Nanobody recognition of a putative transmembrane protein

The target was a putative transmembrane protein from Gammaproteobacteria.

Target sequence: MSDSGVNYIAWWGAILSTLLACIKVWEIWSNRFRIDIGHNFTSDPIQGNDILIRNLSSKPIILEYWELHYCSRWWPFRKFEEFESPGPDACDSRIDAHSSKTLPFRGQYHFNWSNTFLKGRSIYIKIYIAGRKPFYRKVFR

Starting nanobody sequence: QVQLQESGGGLVQAGGSLRLSCAVSGITFSNYWGYWYRQAPGKQRELVAIITSDGTTKYADSAKGRFTISRDNTKNTVYLQMDNLKPEDTAVYYCNAYTFYEDYWGQGTQVTVSS

All structures and binding outcomes described here were computed, and none was measured.

1. Ile50Trp/Phe100Lys was predicted to be beneficial and became the running best. The starting nanobody had no reliable placement on the target, whereas the variant rested Trp50, in CDR2, against target Ile46 and Lys100, in CDR3, against target Tyr109. A broad indole suits an aliphatic partner, and lysine's methylene groups can lie along an aromatic ring, but the two contributions could not be separated here.

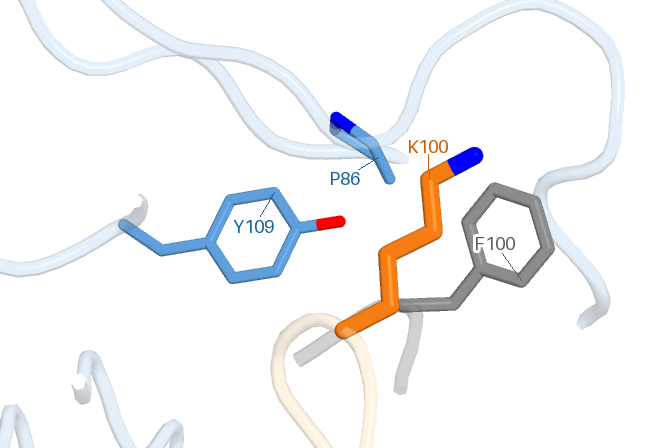
Phe100Lys is shown near target Pro86 and Tyr109, with the old side chain gray, the new one orange and target residues blue. Only one of the repeated predictions is pictured each time, with dashes for its possible hydrogen bonds; some don't hold up in repeat predictions, and the text doesn't count them.

2. With Tyr35Gln, in CDR1, predicted affinity fell. Tyr35 had hydrogen-bonded to the backbone of target Ile46 while packing against that residue and target Arg106. The variant could not be placed with confidence, suggesting that glutamine, although capable of hydrogen bonding, lacked the ring's reach and surface. Tyr35 was kept.

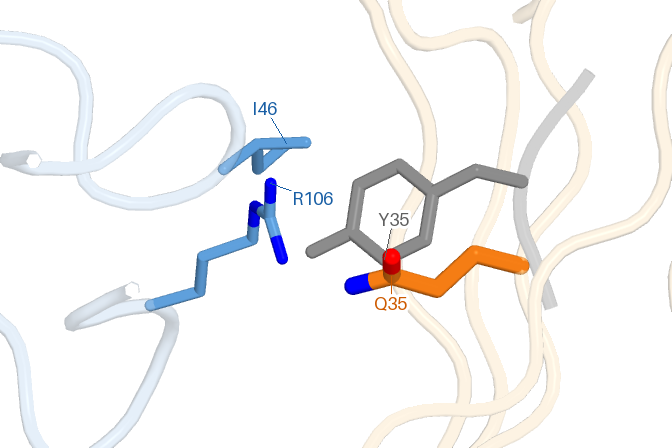
Tyr35Gln is shown with target Ile46 and Arg106.

3. Tyr101Asn, in CDR3, was predicted to be severely damaging. The tyrosine had nestled among target Trp66, Glu84, Pro86, Phe105 and Tyr109, forming hydrogen bonds to Glu84 and the target's Ser85 backbone. Small, polar asparagine probably could not fill this largely aromatic pocket, and no convincing complex emerged. The edit was discarded.

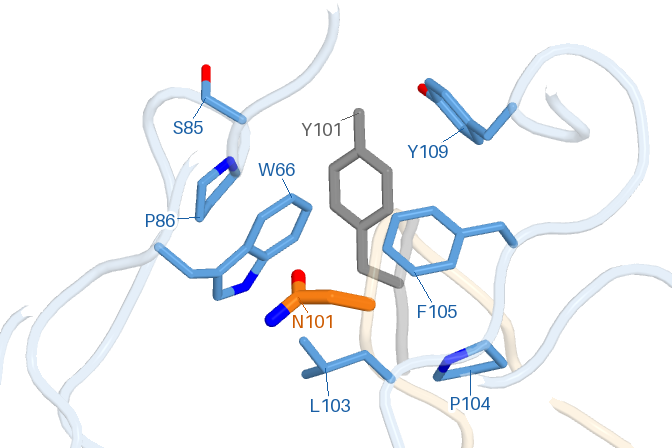
Tyr101Asn appears among target residues including Trp66, Pro86, Phe105 and Tyr109.

4. The Tyr101Phe variant was predicted to bind more tightly and became the running best. Phenylalanine kept the same packing partners but gave up the hydrogen bonds to target Glu84 and Ser85, and binder Tyr98 lost its bond to the backbone of target Pro104. The ring therefore seemed to be what mattered, and the hydroxyl's bonds may not have repaid the cost of removing it from water.

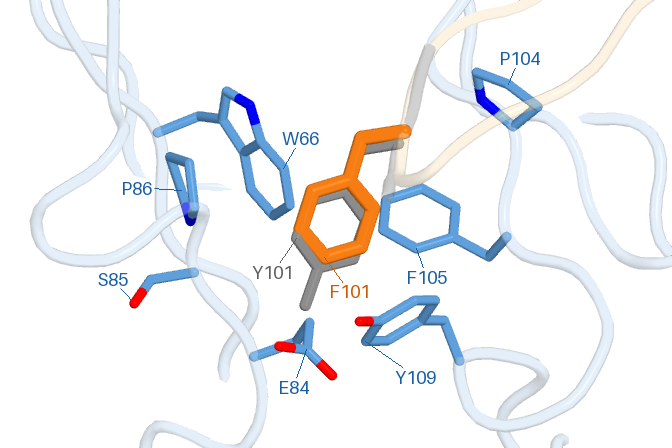
Tyr101Phe is drawn with its target neighbors, including Trp66, Glu84, Ser85 and Phe105.

5. Tyr98Phe, in CDR3, was predicted to be strongly deleterious. Tyr98 had lain against target Pro104 and Arg106 and hydrogen-bonded to the Arg106 backbone. Without the hydroxyl, the nanobody had no dependable binding mode, which suggested that this polar link helped to locate the loop. Tyr98 stayed.

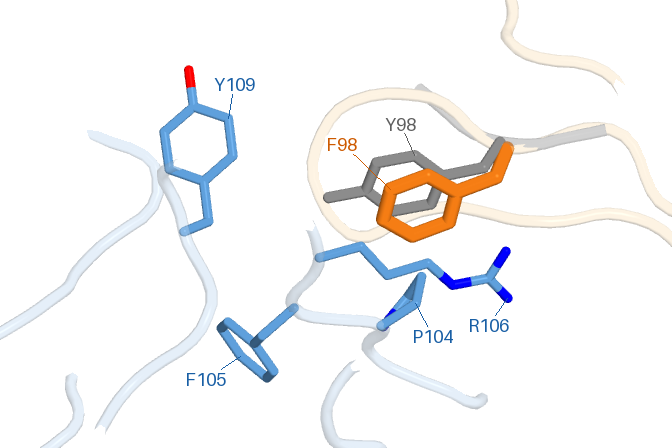
Tyr98Phe is overlaid on the earlier design's pose beside target Pro104, Phe105, Arg106 and Tyr109.

6. For Lys100Met/Phe101Leu, predicted affinity fell sharply, and neither edit was kept. Lys100 had touched target Tyr109 and Phe101 had occupied the aromatic pocket, but the variant's placement was too uncertain to assign contacts. Branched leucine may have fitted less well than a flat ring, although losing the lysine could also have been responsible.

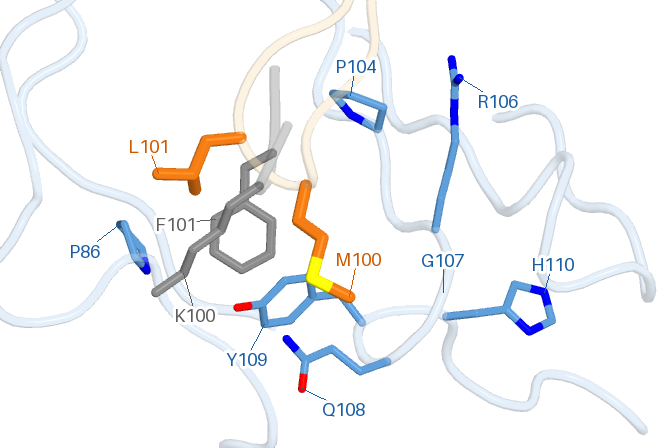
Lys100Met/Phe101Leu is laid onto the earlier design's pose near target residues including Pro86, Pro104 and Tyr109.

7. Lys58Gly/Asp103Glu was predicted to be advantageous and was carried forward. In CDR2, glycine gave up the contact of Lys58 with target Ile46, while binder Trp33, in CDR1, exchanged its contact with target Gly107 for one with Ile46. In CDR3, Glu103 preserved the aspartate's packing against target Pro104 and its salt bridge to Arg106, though it approached the like charge of target Asp50. Either the longer acid or the rearrangement around Ile46 might have supplied the gain.

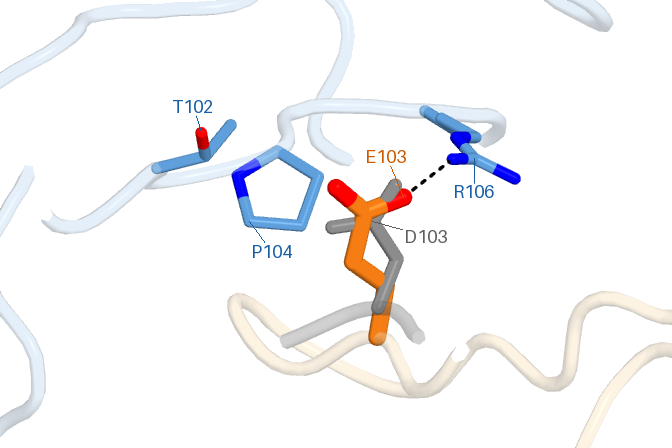
Asp103Glu is shown with target Thr102, Pro104 and Arg106.

8. The Phe101Arg variant was predicted to bind much more weakly and was dropped. Arginine still met the pocket's aromatic residues, adding a salt bridge to target Glu84 and hydrogen bonds to the target backbone at Ser85 and Pro86. Binder Tyr98 also regained its bond to target Pro104. However, binder Leu47, Asn96 and Lys100 lost their respective contacts with target Gln47, Arg106 and Tyr109. Accommodating a long, charged side chain apparently cost more than the new polar bonds returned.

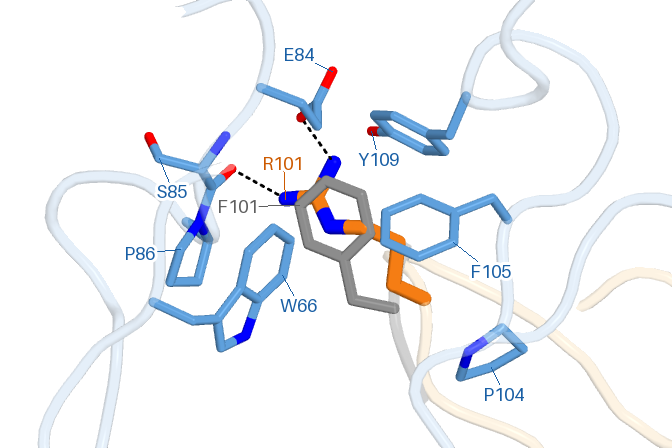
Phe101Arg appears among target residues including Trp66, Glu84, Ser85 and Pro86.

9. Glu102Gln, in CDR3, was predicted to be neutral, leaving the running best unchanged. Acid and amide alike only grazed target Pro104, so the charge at this position seemed to contribute little.

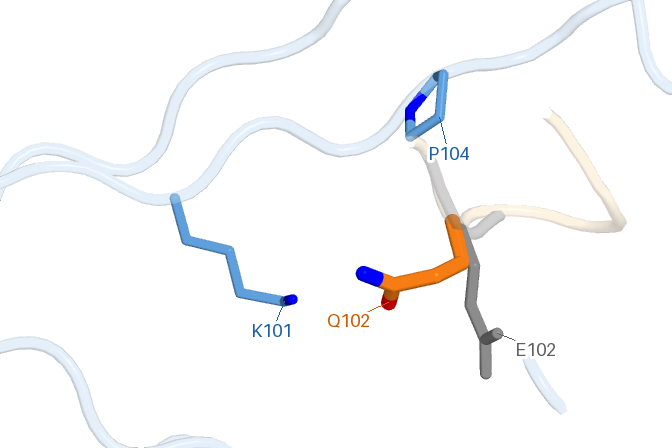
Glu102Gln is drawn beside target Lys101 and Pro104.

10. With Thr99His, in CDR3, predicted affinity rose, and the variant became the running best. Neither side chain made a persistent contact with the target, although binder Trp33 recovered its contact with target Gly107. An indirect effect on loop shape was possible, but the contacts did not establish a cause.

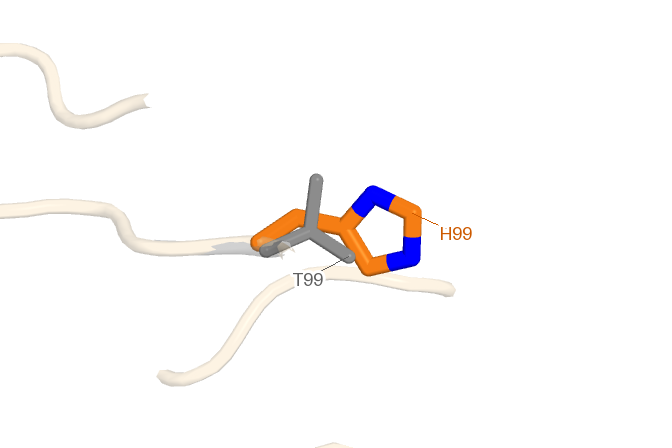
Thr99His is shown with no target residue near enough to be drawn.

11. Tyr35Glu/Tyr98Asn was predicted to be highly damaging and was not retained. Between them, the tyrosines had covered target Ile46, Pro104 and Arg106, each forming a hydrogen bond to the target backbone. Their smaller polar replacements yielded no credible arrangement of the complex. This agreed with the earlier losses at both positions, without showing which edit cost more.

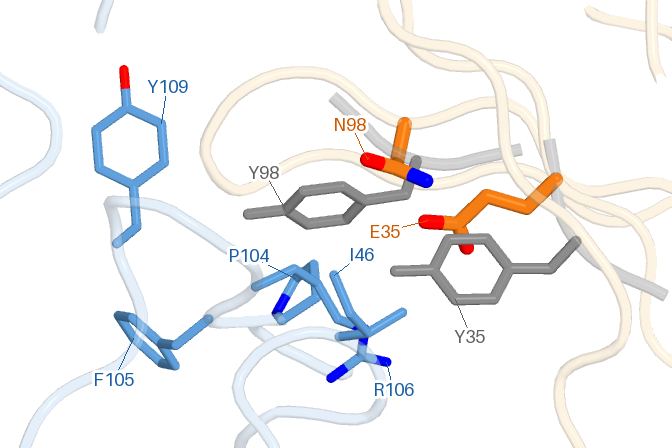
Tyr35Glu/Tyr98Asn is shown with target residues including Ile46, Pro104 and Arg106.

12. Tyr98Phe, repeated on the updated running best, was predicted to be deleterious, though less so than in variant 5. This time the complex remained well defined, and the ring still lay against target Pro104 and Arg106. The hydrogen bond to the Arg106 backbone was the only contact lost, which pointed more directly to the hydroxyl's value. Tyr98 again stayed.

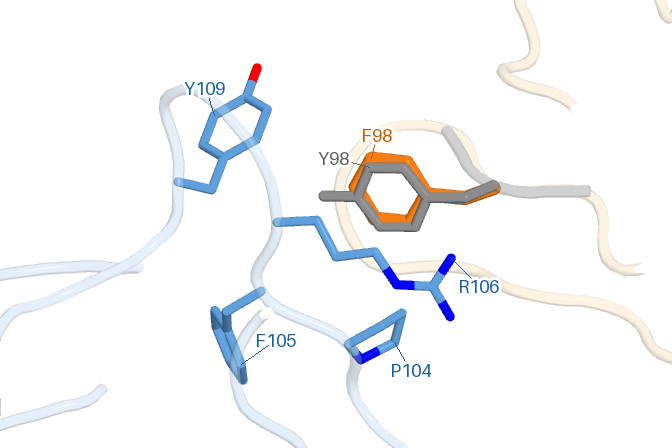
Tyr98Phe appears beside target Pro104, Phe105, Arg106 and Tyr109.

13. The Trp50Tyr/Phe101Met variant was predicted to bind more weakly and was set aside. Tyr50 still reached target Ile46, and Met101 retained the pocket contacts apart from target Pro86. A smaller ring at position 50, a flexible chain at position 101, or both may have loosened the fit.

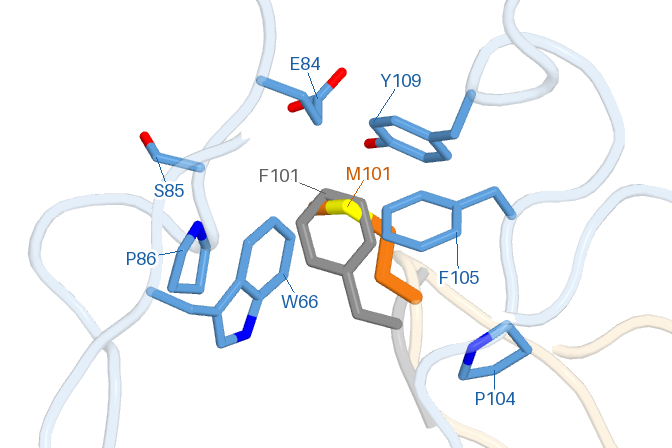
Phe101Met is drawn among target residues including Trp66, Pro86, Phe105 and Tyr109.

14. Glu102Asp was predicted to be tolerated, with no clear gain, so Glu102 remained. The shorter acid brushed target Lys101 as well as Pro104, but both contacts were marginal. As with glutamine, the result suggested a permissive position at the rim of the interface.

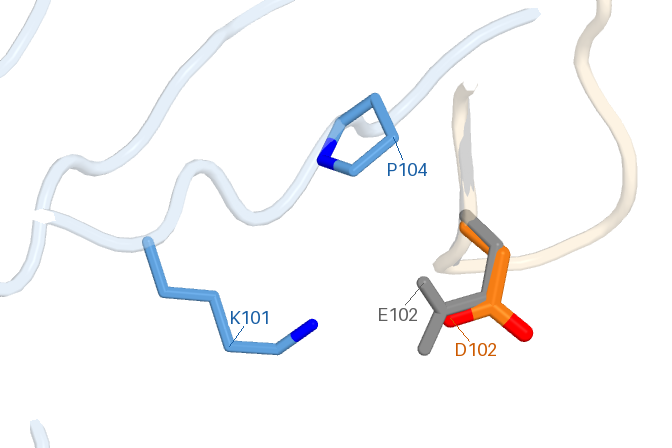
Glu102Asp is shown near target Lys101 and Pro104.

15. With Trp50Ile/Glu102Gln, predicted affinity fell, and the running best stood. Isoleucine, like tryptophan, contacted target Ile46, while Gln102 only skimmed target Lys101 and Pro104. Because Glu102Gln alone had been neutral in an earlier background, the likelier cause was loss of the broad indole surface.

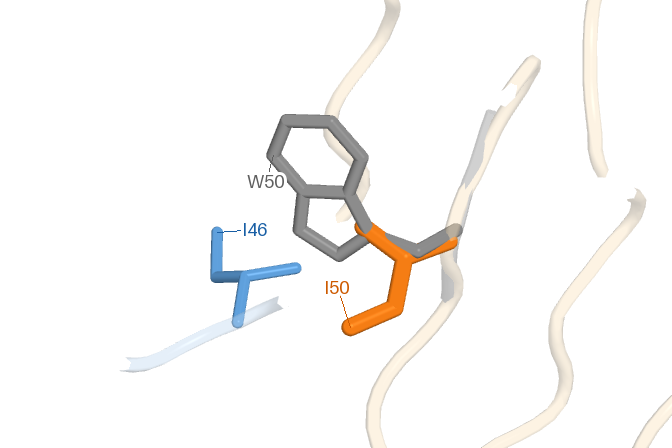
Trp50Ile is drawn against target Ile46.

16. Tyr98Gln was predicted to be strongly deleterious and was not carried forward. The tyrosine had rested its ring on target Pro104 and Arg106 and hydrogen-bonded to the Arg106 backbone, whereas the variant could not be reliably positioned on the target. Shorter and more flexible, glutamine probably could neither replace the ring's surface nor hold a polar group where the hydroxyl had been.

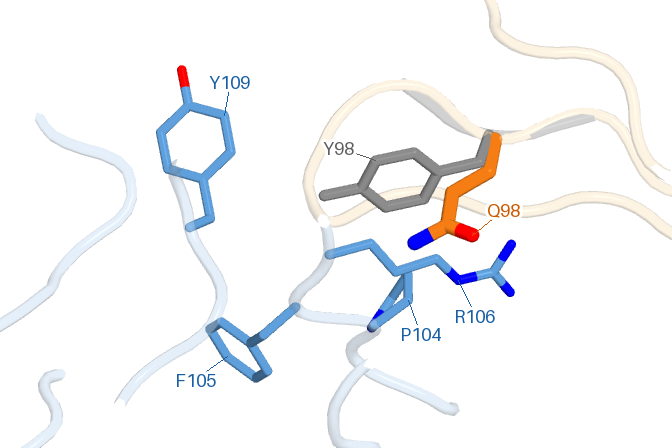
Tyr98Gln is superimposed on the earlier design's pose beside target Pro104, Phe105, Arg106 and Tyr109.

The best design overall was variant 10, which carried Ile50Trp/Lys58Gly/Thr99His/Phe100Lys/Tyr101Phe/Asp103Glu. It had a confidently modelled interface and was predicted to bind far more tightly than the starting nanobody.

Final nanobody sequence: QVQLQESGGGLVQAGGSLRLSCAVSGITFSNYWGYWYRQAPGKQRELVAWITSDGTTGYADSAKGRFTISRDNTKNTVYLQMDNLKPEDTAVYYCNAYHKFEEYWGQGTQVTVSS

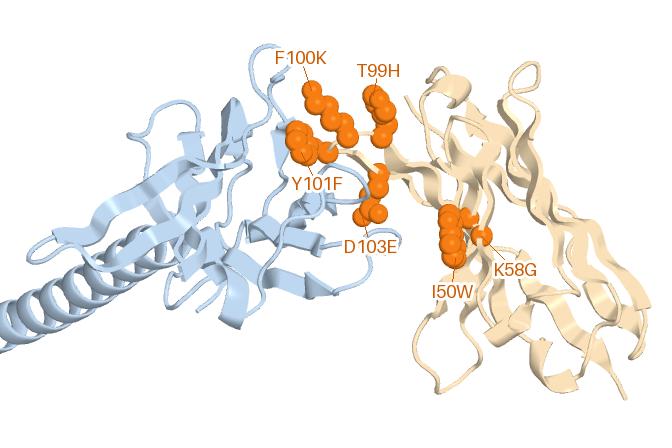
The whole final complex is shown with the target pale blue, the binder pale orange and the side chains that differ from the start as orange spheres.

The predictions favored a binder that brought aromatic side chains to three parts of the target. The pocket lined by target Trp66, Pro86, Phe105 and Tyr109 preferred phenylalanine at binder position 101. Target Ile46 was best served by binder Trp50 and the backbone-bonding Tyr35, with Trp33 alongside and framework Leu47 against neighboring target Gln47. Target Pro104 and Arg106 called for binder Tyr98 with its hydroxyl intact, while binder Asn96 and Glu103 held the arginine through a hydrogen bond and a salt bridge.

Elsewhere in the binder, His99 was favored without steady target contact, whereas Gly58, Lys100 and Glu103 were supported only as members of paired edits. Position 102 accepted conservative changes. The predictions argued against shrinking Trp50, replacing Tyr35 or Tyr98, or putting a small polar or long charged residue at position 101, where aliphatic replacements also lost ground in paired edits. Hydrogen bonds appeared worth preserving at Tyr35 and Tyr98, but inside the aromatic pocket a plain hydrophobic ring fared best.